The surface that the binder covers on this bacterial DUF5615 domain-containing protein runs from a helical patch across to neighbouring beta strands. The binder, a 93-residue miniprotein, lays its first and fourth helices over it, followed by a short strand and a loop. Every structure and outcome here is a computed prediction, untested at the bench.

Target sequence: MKFLADMPISPKTVMHLRSLGHDVYRISEKGLYRAKDHDIVEIAVIENRVILTMDLDFAAIIAISHMAIPSTVIFRVMDESYENINALLENILPRVGNDLLNGAIVIIEDDRFRIRKLPI

Starting binder, our first working design: MKKKKKSKLSRSEEEKAAMREVFSQVWDAAEEAEDSGESVAEFLKKSDPGLEELLEKYKGDKKLQKLVVRYYYQAFKLALEIMSGEPVDLNQQ

Folding the sequences together gives this model.
């Protein structure tokens, strides 16, 4: 699966996803430090990537524009360490992979996740 | 004399910061309402809890206040749409 990781996502999470065979990069790797959230959404649409982030603003942009893509995974957890994020992704990606391919917002919390199919 | 460069970039960043703050506050309040057994719709009926405090923060900037009101109800709609489904337990088989 193809992902685009926002700045709060650890490079170690990117490396982990790559080791599982995913096509992943962090926005810093493309020199996009100054990119606005809207620009990142547009890039994700063009490149057909799922956004990994900790910011609800991406869901807001997608919902307000009634977009069917990009899919977005949002972490709202107390433990933001890459160890915890990696463990959450290993648990959740097999369970939501088809939804992410078809357009969805997934919000991952400490003990649960929420999913909403796009557009909304 | 102040440089307009900072004011221009600060305005766009100010609007994004307000959007982020509103969405985060509304989401957190909606979660608290859900956890206490209150519906997200009933949360709205409480005379827009937190909205007045947000508007006071931007007192004197009518344009930004109008954006904050718009962001508030968009954030509520987002929360309602996403929280209308049952959360999935991470330990569910």
């Amino acid at each position: 699966m193809k992902f685009l990781a926002d700045m709060p996502i650890s490079p170690k999470t990117v490396m982990h996803l790559r080791s599982l065979g995913h096509d992943v990069y962090r926005i810093s790797e493309k020199g996009l430090y100054r990119a606005k959230d809207h620009d990142i959404v547009e890039i994700a649409v063009i490149e057909n990537r799922v956004i990994l982030t900790m910011d609800l603003d991406f869901a807001a942009i997608i919902a307000i524009s009634h977009m069917a893509i990009p899919s977005t995974v949002i972490f709202r957890v107390m433990d933001e360490s890459y160890e915890n994020i990696n463990a959450l992704l290993e648990n959740i990606l097999p369970r939501v992979g088809n939804d992410l391919l078809n357009g969805a917002i997934v919000i991952i919390e400490d003990d649960r996740f929420r999913i909403r199919k796009l557009p909304i | 004399m102040k440089k307009k460069k900072k004011s221009k970039l600060s305005r766009s960043e100010e609007e994004k910061a307000a959007m982020r703050e509103v969405f985060s506050q509304v989401w957190d309040a909606a979660e608290e309402a859900e956890d206490s057994g209150e519906s997200v719709a009933e949360f709205l009926k409480k005379s827009d809890p937190g909205l007045e405090e947000l508007l006071e923060k931007y007192k004197g900037d009518k344009k930004l206040q109008k954006l904050v009101v718009r962001y508030y109800y968009q954030a509520f709609k987002l929360a309602l749409e996403i929280m209308s489904g049952e959360p999935v337990d991470l330990n569910q088989q």

The first design combines Glu34Asn, in the binder's first helix, with Ile82Arg, in its fourth. Glu34 forms a salt bridge with the target's Arg114, while Ile82 rests against the target's Ile107, Arg114 and Arg116. With both swaps in place, the binder is predicted to bind far worse than the working design. No reliable complex emerges. Losing a salt bridge and pushing a positive charge between arginines could each hurt, and we cannot separate them.

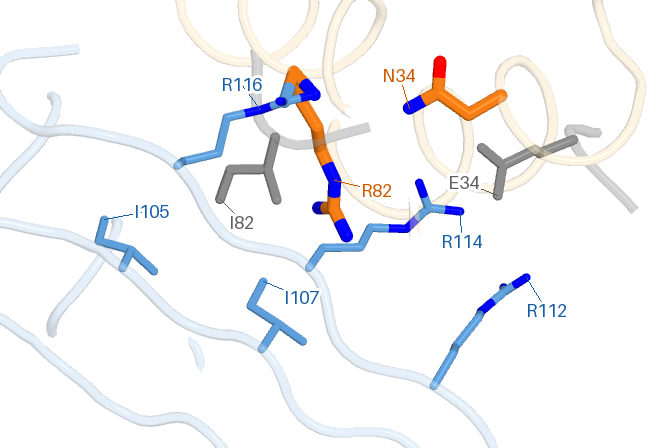
Ile82Arg and Glu34Asn near the target's Ile107, Arg114 and Arg116, with old side chains gray, new ones orange and target residues blue. The close-ups each come from a single predicted structure, whose polar contacts are dashed; the text follows the consensus of the predictions, so the two can differ.

Trp27Glu replaces a first-helix ring that lies against the target's Leu56, Arg76, Ile107 and Arg114. In this model, the swap leaves the binder much worse at binding, with no dependable placement. Despite the nearby arginines, a short charged side chain probably cannot replace a broad ring over leucine and isoleucine.

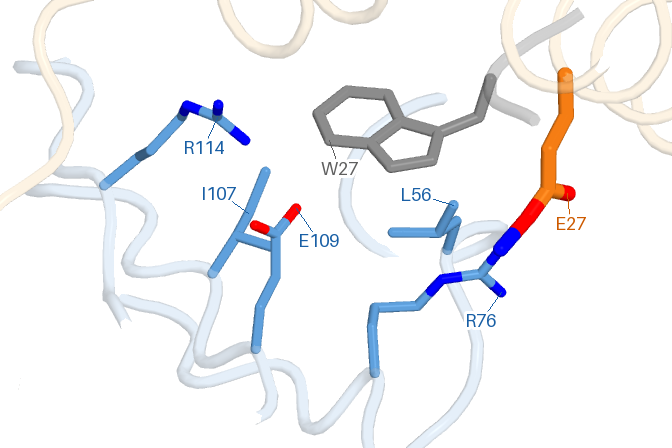
Trp27Glu beside the target's Leu56, Arg76, Ile107 and Arg114.

Val88Met falls in the binder's strand, where valine contacts the target's Phe113 and hydrogen-bonds to it backbone to backbone. The variant is expected to bind about as strongly, and valine stays. Methionine keeps both interactions and also reaches the target's Ile115, so the backbone pairing may matter more than side-chain length.

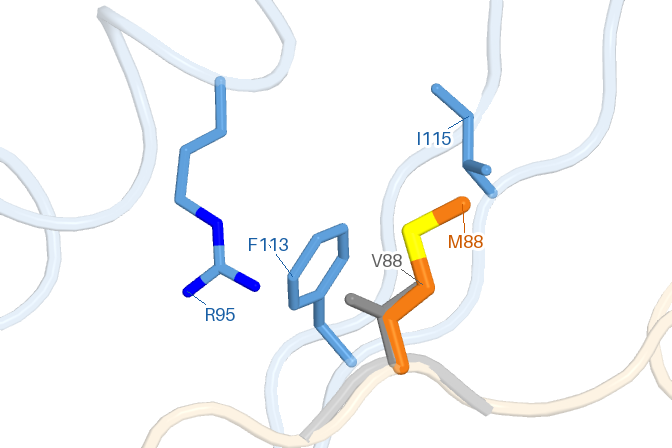
Val88Met with the target's Phe113 and Ile115.

Met19Arg changes a first-helix residue that only grazes the target's Asp57, Ala60 and Ile64. Once arginine is in the sequence, predicted affinity is higher, and this becomes the working design. Arg19 lies against the target's Asp57 and forms a salt bridge with it, plausibly turning a loose contact into a useful charge pair.

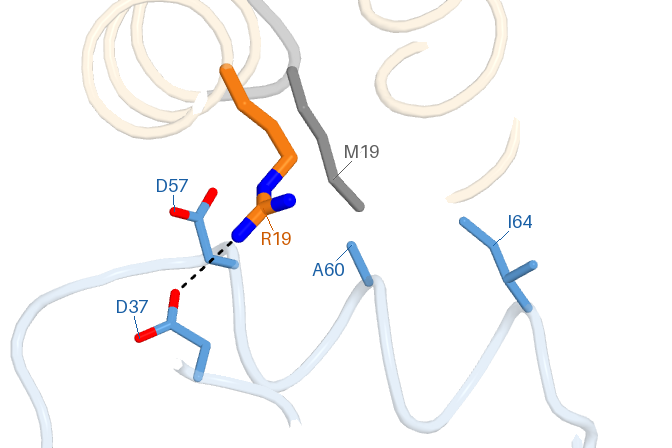
Met19Arg among the target's Asp37, Asp57, Ala60 and Ile64.

Asp89Asn removes a charge from the binder's strand, at a residue with a backbone hydrogen bond to the target's Arg95. With asparagine in place, the modelled binder appears to match the working design, so we keep aspartate. Asn89 merely brushes the target's Arg95, Asp111 and Arg112, suggesting that the lost bond contributes little.

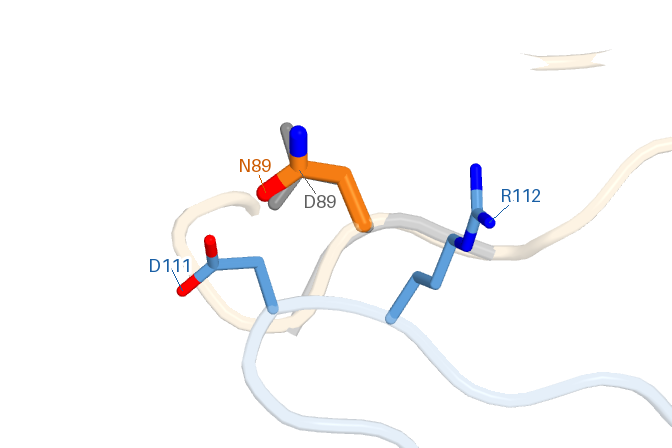
Asp89Asn near the target's Asp111 and Arg112.

Gln92Glu sits in the binder's final loop, where glutamine has only fleeting contact with the target's Arg95. In this model, the swap leaves binding no better or worse and is set aside. A backbone hydrogen bond to that arginine appears, but so near the chain's end it may be too mobile to count.

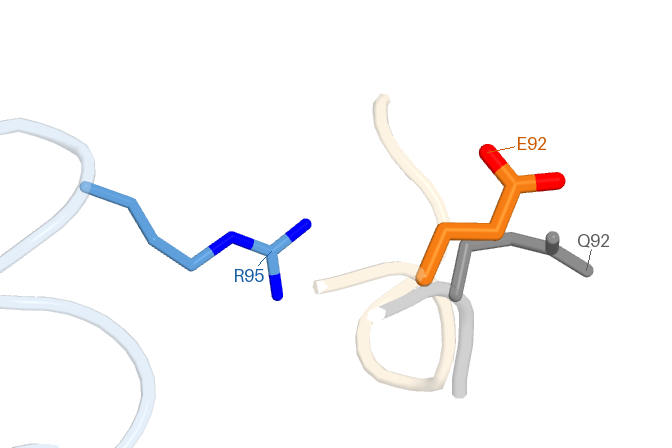
Gln92Glu beside the target's Arg95.

Arg20Glu reverses a first-helix charge that, in the current working design, leans on the target's Asp55. The variant is predicted to bind about as strongly, and arginine is retained. Glu20 keeps that contact but sits close to the like charges of the target's Asp37 and Asp55. The binder's Lys16 gains a salt bridge to that same Asp55, which may compensate.

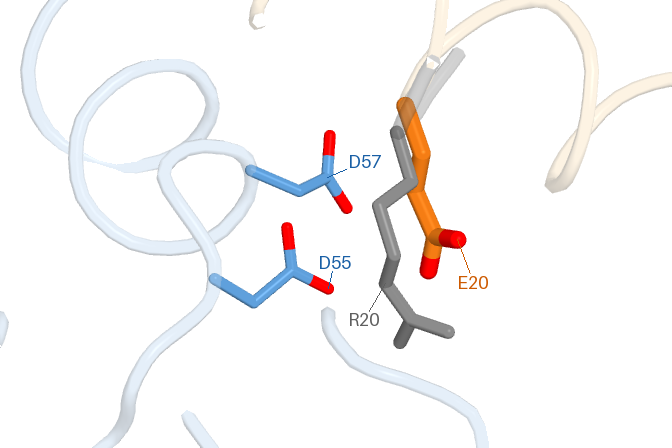
Arg20Glu with the target's Asp55 and Asp57.

Leu78Phe and Leu90Lys come together. Leu78, in the fourth helix, touches the target's Ala59. Leu90, in the loop, contacts the target's Ile92, Asp111, Arg112 and Phe113, with backbone hydrogen bonds to Asn91 and Asp111. With both in the sequence, expected affinity is essentially unchanged, and the pair is dropped. Phe78 adds the target's Leu56 and Ala63. Lys90 keeps the backbone bonds and adds others to the target's Arg95 and Asp110, but leaves Ile92, Arg112 and Phe113. Gains and losses may cancel.

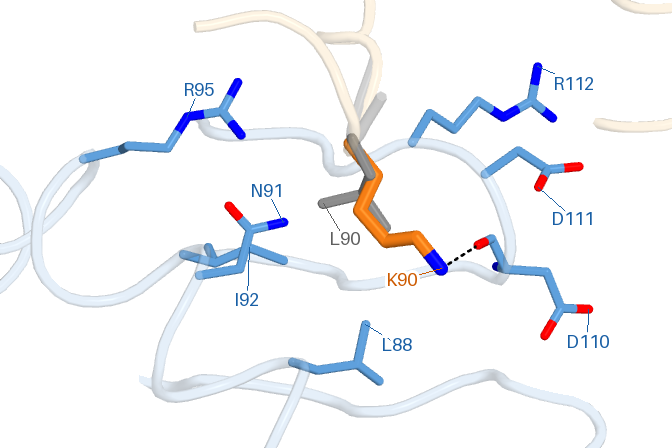
Leu90Lys among the target's Leu88, Asn91, Ile92, Arg95, Asp110, Asp111 and Arg112.

Gln92Asp returns to the loop glutamine that skims the target's Arg95. With aspartate in place, the binder is predicted to equal the working design, which stands. The contact remains marginal, and neither acid seems to gain much from the arginine.

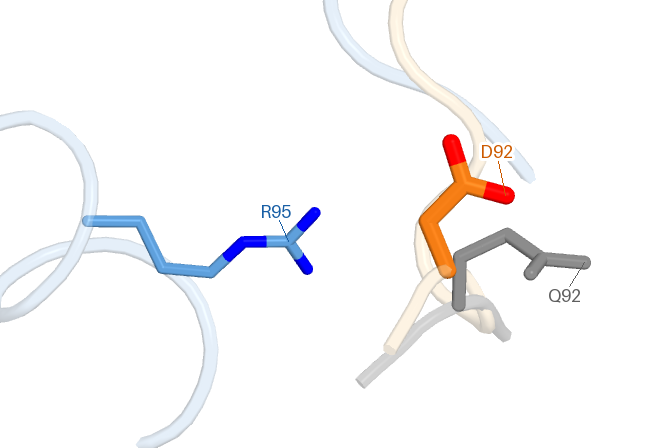
Gln92Asp beside the target's Arg95.

The next design pairs Lys16Tyr with Ile82Glu. Lys16, in the first helix, makes a salt bridge with the target's Asp37, and Ile82 nestles against the target's Ile107, Arg114 and Arg116. In this model, the pair leaves the binder far worse at binding, without a trustworthy docking. Either charge at position 82 has now accompanied a collapse, hinting at a need for a nonpolar side chain, though the lost Lys16 bridge could also be responsible here.

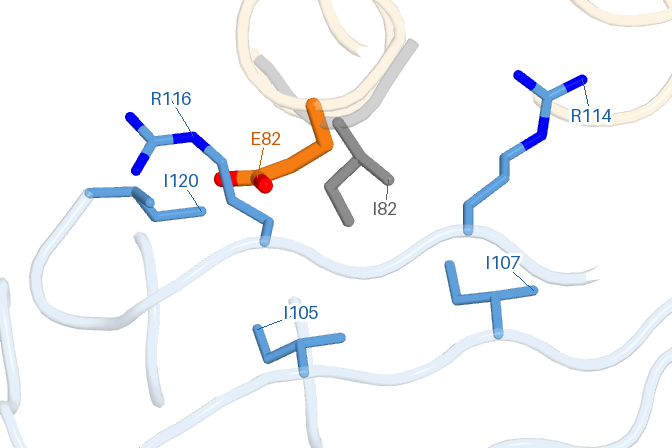
Ile82Glu laid onto the earlier design's pose, with the target's Ile105, Ile107, Arg114, Arg116 and Ile120.

Arg19Glu and Glu81Thr each alter a salt bridge, Arg19's with the target's Asp57 and, in the fourth helix, Glu81's with the target's Arg116. This variant is expected to bind about as strongly and is not kept. Glu19 still touches the target's Asp57, now amid like charges from that residue and Asp37. Thr81 makes a backbone hydrogen bond to the target's Arg116 and meets Ile120, while the binder's Leu78 reaches the target's Leu56. These contacts may offset the repulsion.

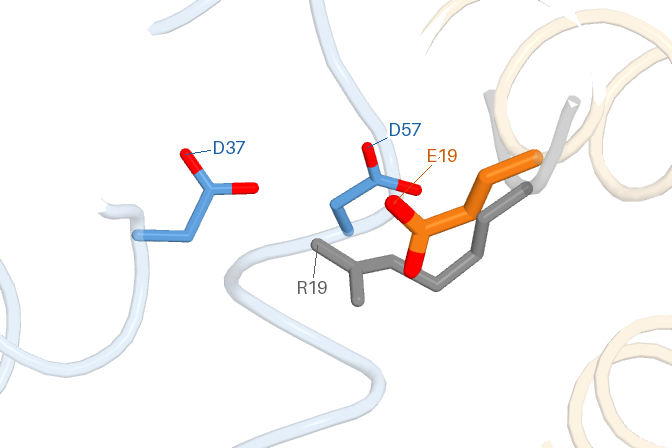
Arg19Glu facing the target's Asp37 and Asp57.

Phe23Met exchanges a first-helix ring that covers the target's Leu56 and Ala60. Once methionine is in the sequence, predicted affinity is about the same, so phenylalanine remains. Methionine covers the same residues, suggesting that nonpolar bulk suffices here.

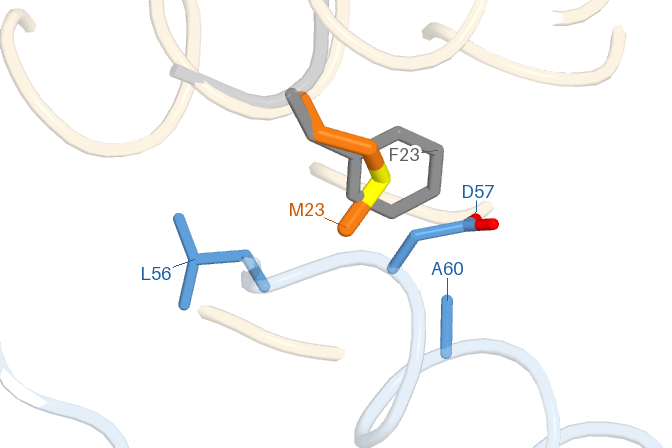
Phe23Met against the target's Leu56, Asp57 and Ala60.

Arg19Asp comes with Gln92Glu, changing the residue bridged to the target's Asp57 and the one barely reaching the target's Arg95. With these in place, the modelled binder appears to fall far short of the working design. Asp19 sits near the negative charge of the target's Asp57, while Glu92 stays marginal. Since Gln92Glu alone is neutral, Asp19 is the likely cause. Charge cannot be the whole story, given the Glu19 design, which kept its contact with that aspartate and may have been helped by Thr81.

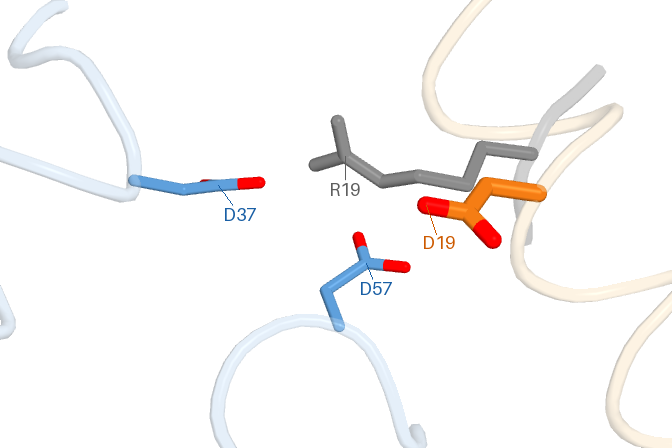
Arg19Asp near the target's Asp37 and Asp57.

Leu78Phe now comes alone, replacing the leucine that touches the target's Ala59. In this model, it leaves the binder better at binding, and we carry it forward. The ring spreads across the target's Leu56, Ala59, Ala63, Ile107 and Ile120, apparently filling a hydrophobic hollow, and the binder's Arg19 picks up the target's Ile61. This implies that Leu90Lys cancelled the benefit earlier.

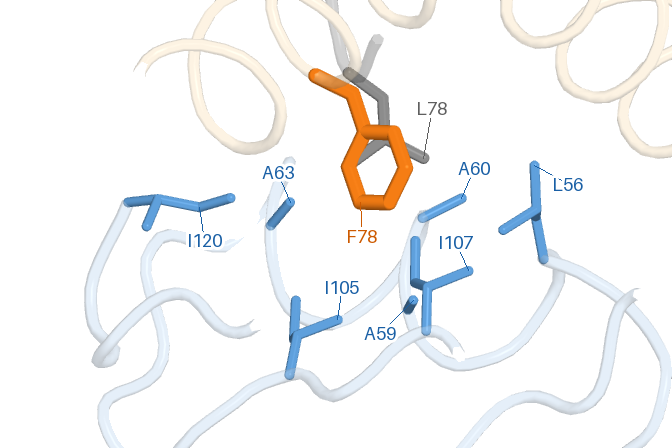
Leu78Phe among the target's Leu56, Ala59, Ala60, Ala63, Ile107 and Ile120.

Trp27Tyr is paired with Met83Leu. Trp27 lies on the target's Leu56, Arg76, Ile107 and Arg114, and Met83, in the fourth helix, leans on that same Arg114. The variant is predicted to bind more strongly and becomes the working design. Tyr27 keeps its predecessor's contacts except the target's Arg114, which Leu83 still touches. A smaller ring seems enough, but the contacts do not explain the gain, and neither swap can claim it alone.

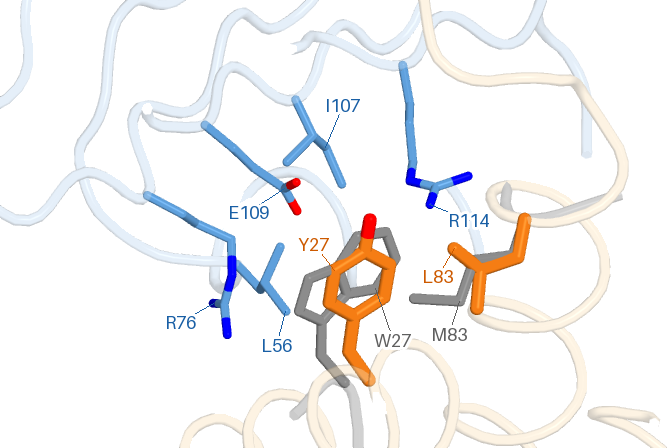
Trp27Tyr and Met83Leu with the target's Leu56, Arg76, Ile107 and Arg114.

Pro87Ser changes a residue in the binder's strand that presses against the target's Arg112 and Arg114. Once serine is in the sequence, computed affinity is higher, and the swap is kept. Ser87 itself hardly meets the target. However, the binder's Tyr27 gains hydrogen bonds to the target's Glu109 and Arg114, and the binder's Glu31 settles against that arginine. The binder's Asp89 and Leu90 lose backbone bonds to the target's Arg95 and Asn91, respectively. Removing the rigid proline may let the interface reseat.

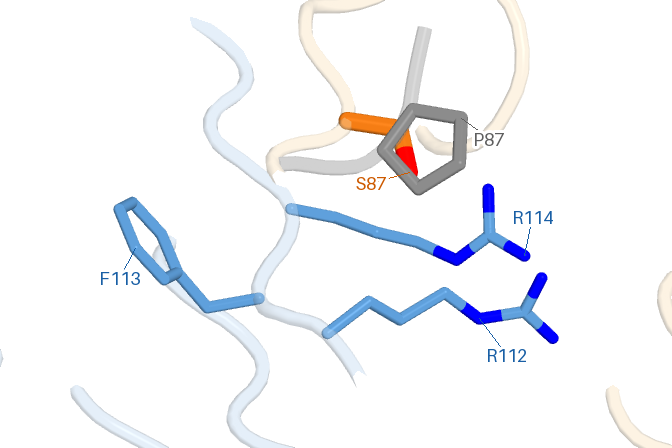
Pro87Ser beside the target's Arg112, Phe113 and Arg114.

Ser12Glu alters a first-helix serine just within reach of the target's Lys36. With glutamate in place, the binder is predicted to match the working design, and serine stays. Glu12 forms a salt bridge with the lysine, but a charge pair at the rim, probably exposed to water, may be worth little.

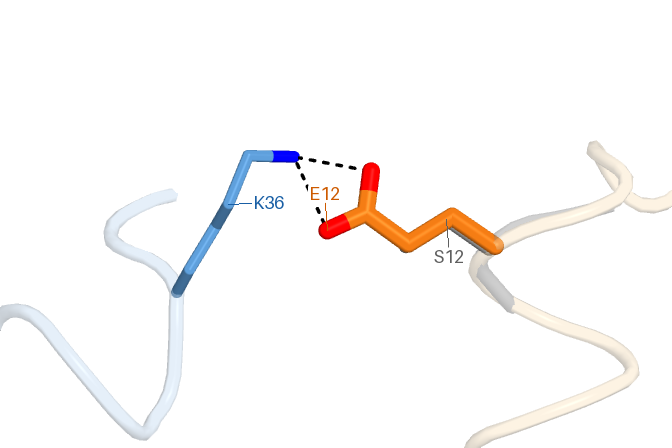
Ser12Glu beside the target's Lys36.

The best design overall carries Met19Arg, Trp27Tyr, Leu78Phe, Met83Leu and Pro87Ser. It is predicted to bind far better than the starting binder, with a confidently modelled interface.

Final sequence: MKKKKKSKLSRSEEEKAARREVFSQVYDAAEEAEDSGESVAEFLKKSDPGLEELLEKYKGDKKLQKLVVRYYYQAFKFALEILSGESVDLNQQ

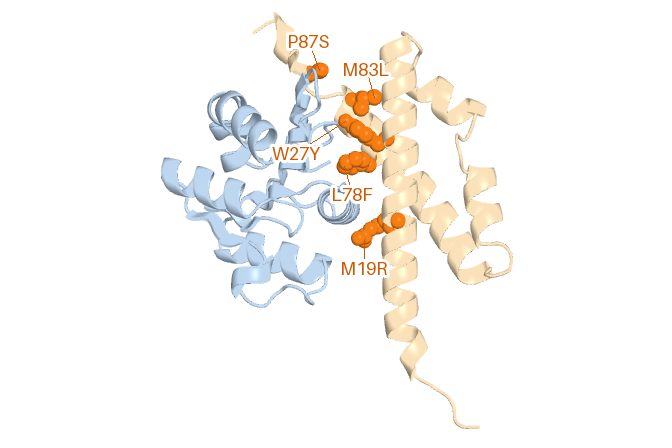
The final complex, with the target pale blue, the binder pale orange and side chains that differ from the start as orange spheres.

The predictions favor a hydrophobic centre over the target's Leu56, Ala59, Ala60, Ala63 and Ile107. On the binder, that means phenylalanine at 78, an aromatic ring at 27, phenylalanine or methionine at 23, and probably a nonpolar residue such as isoleucine at 82.

Around this centre, they favor complementary charges. The binder's Lys16, Arg19 and Arg20 face the target's Asp37, Asp55 and Asp57, although position 20 tolerates reversal. The binder's Asp28, Glu31, Glu34, Asp35 and Glu81 meet the target's Arg76, Arg112, Arg114 and Arg116, in pairings not tested singly. Binder residues 86, 88 and 90 pair their backbones with the target's Ile115, Phe113 and Asp111, and in this stretch serine is preferred to proline at 87 and leucine to lysine at 90.

The models argue against glutamate at binder position 27 and, less directly, against aspartate at 19 or either charge at 82. Adding acids at the rim, at binder positions 12 or 92, brings no predicted gain.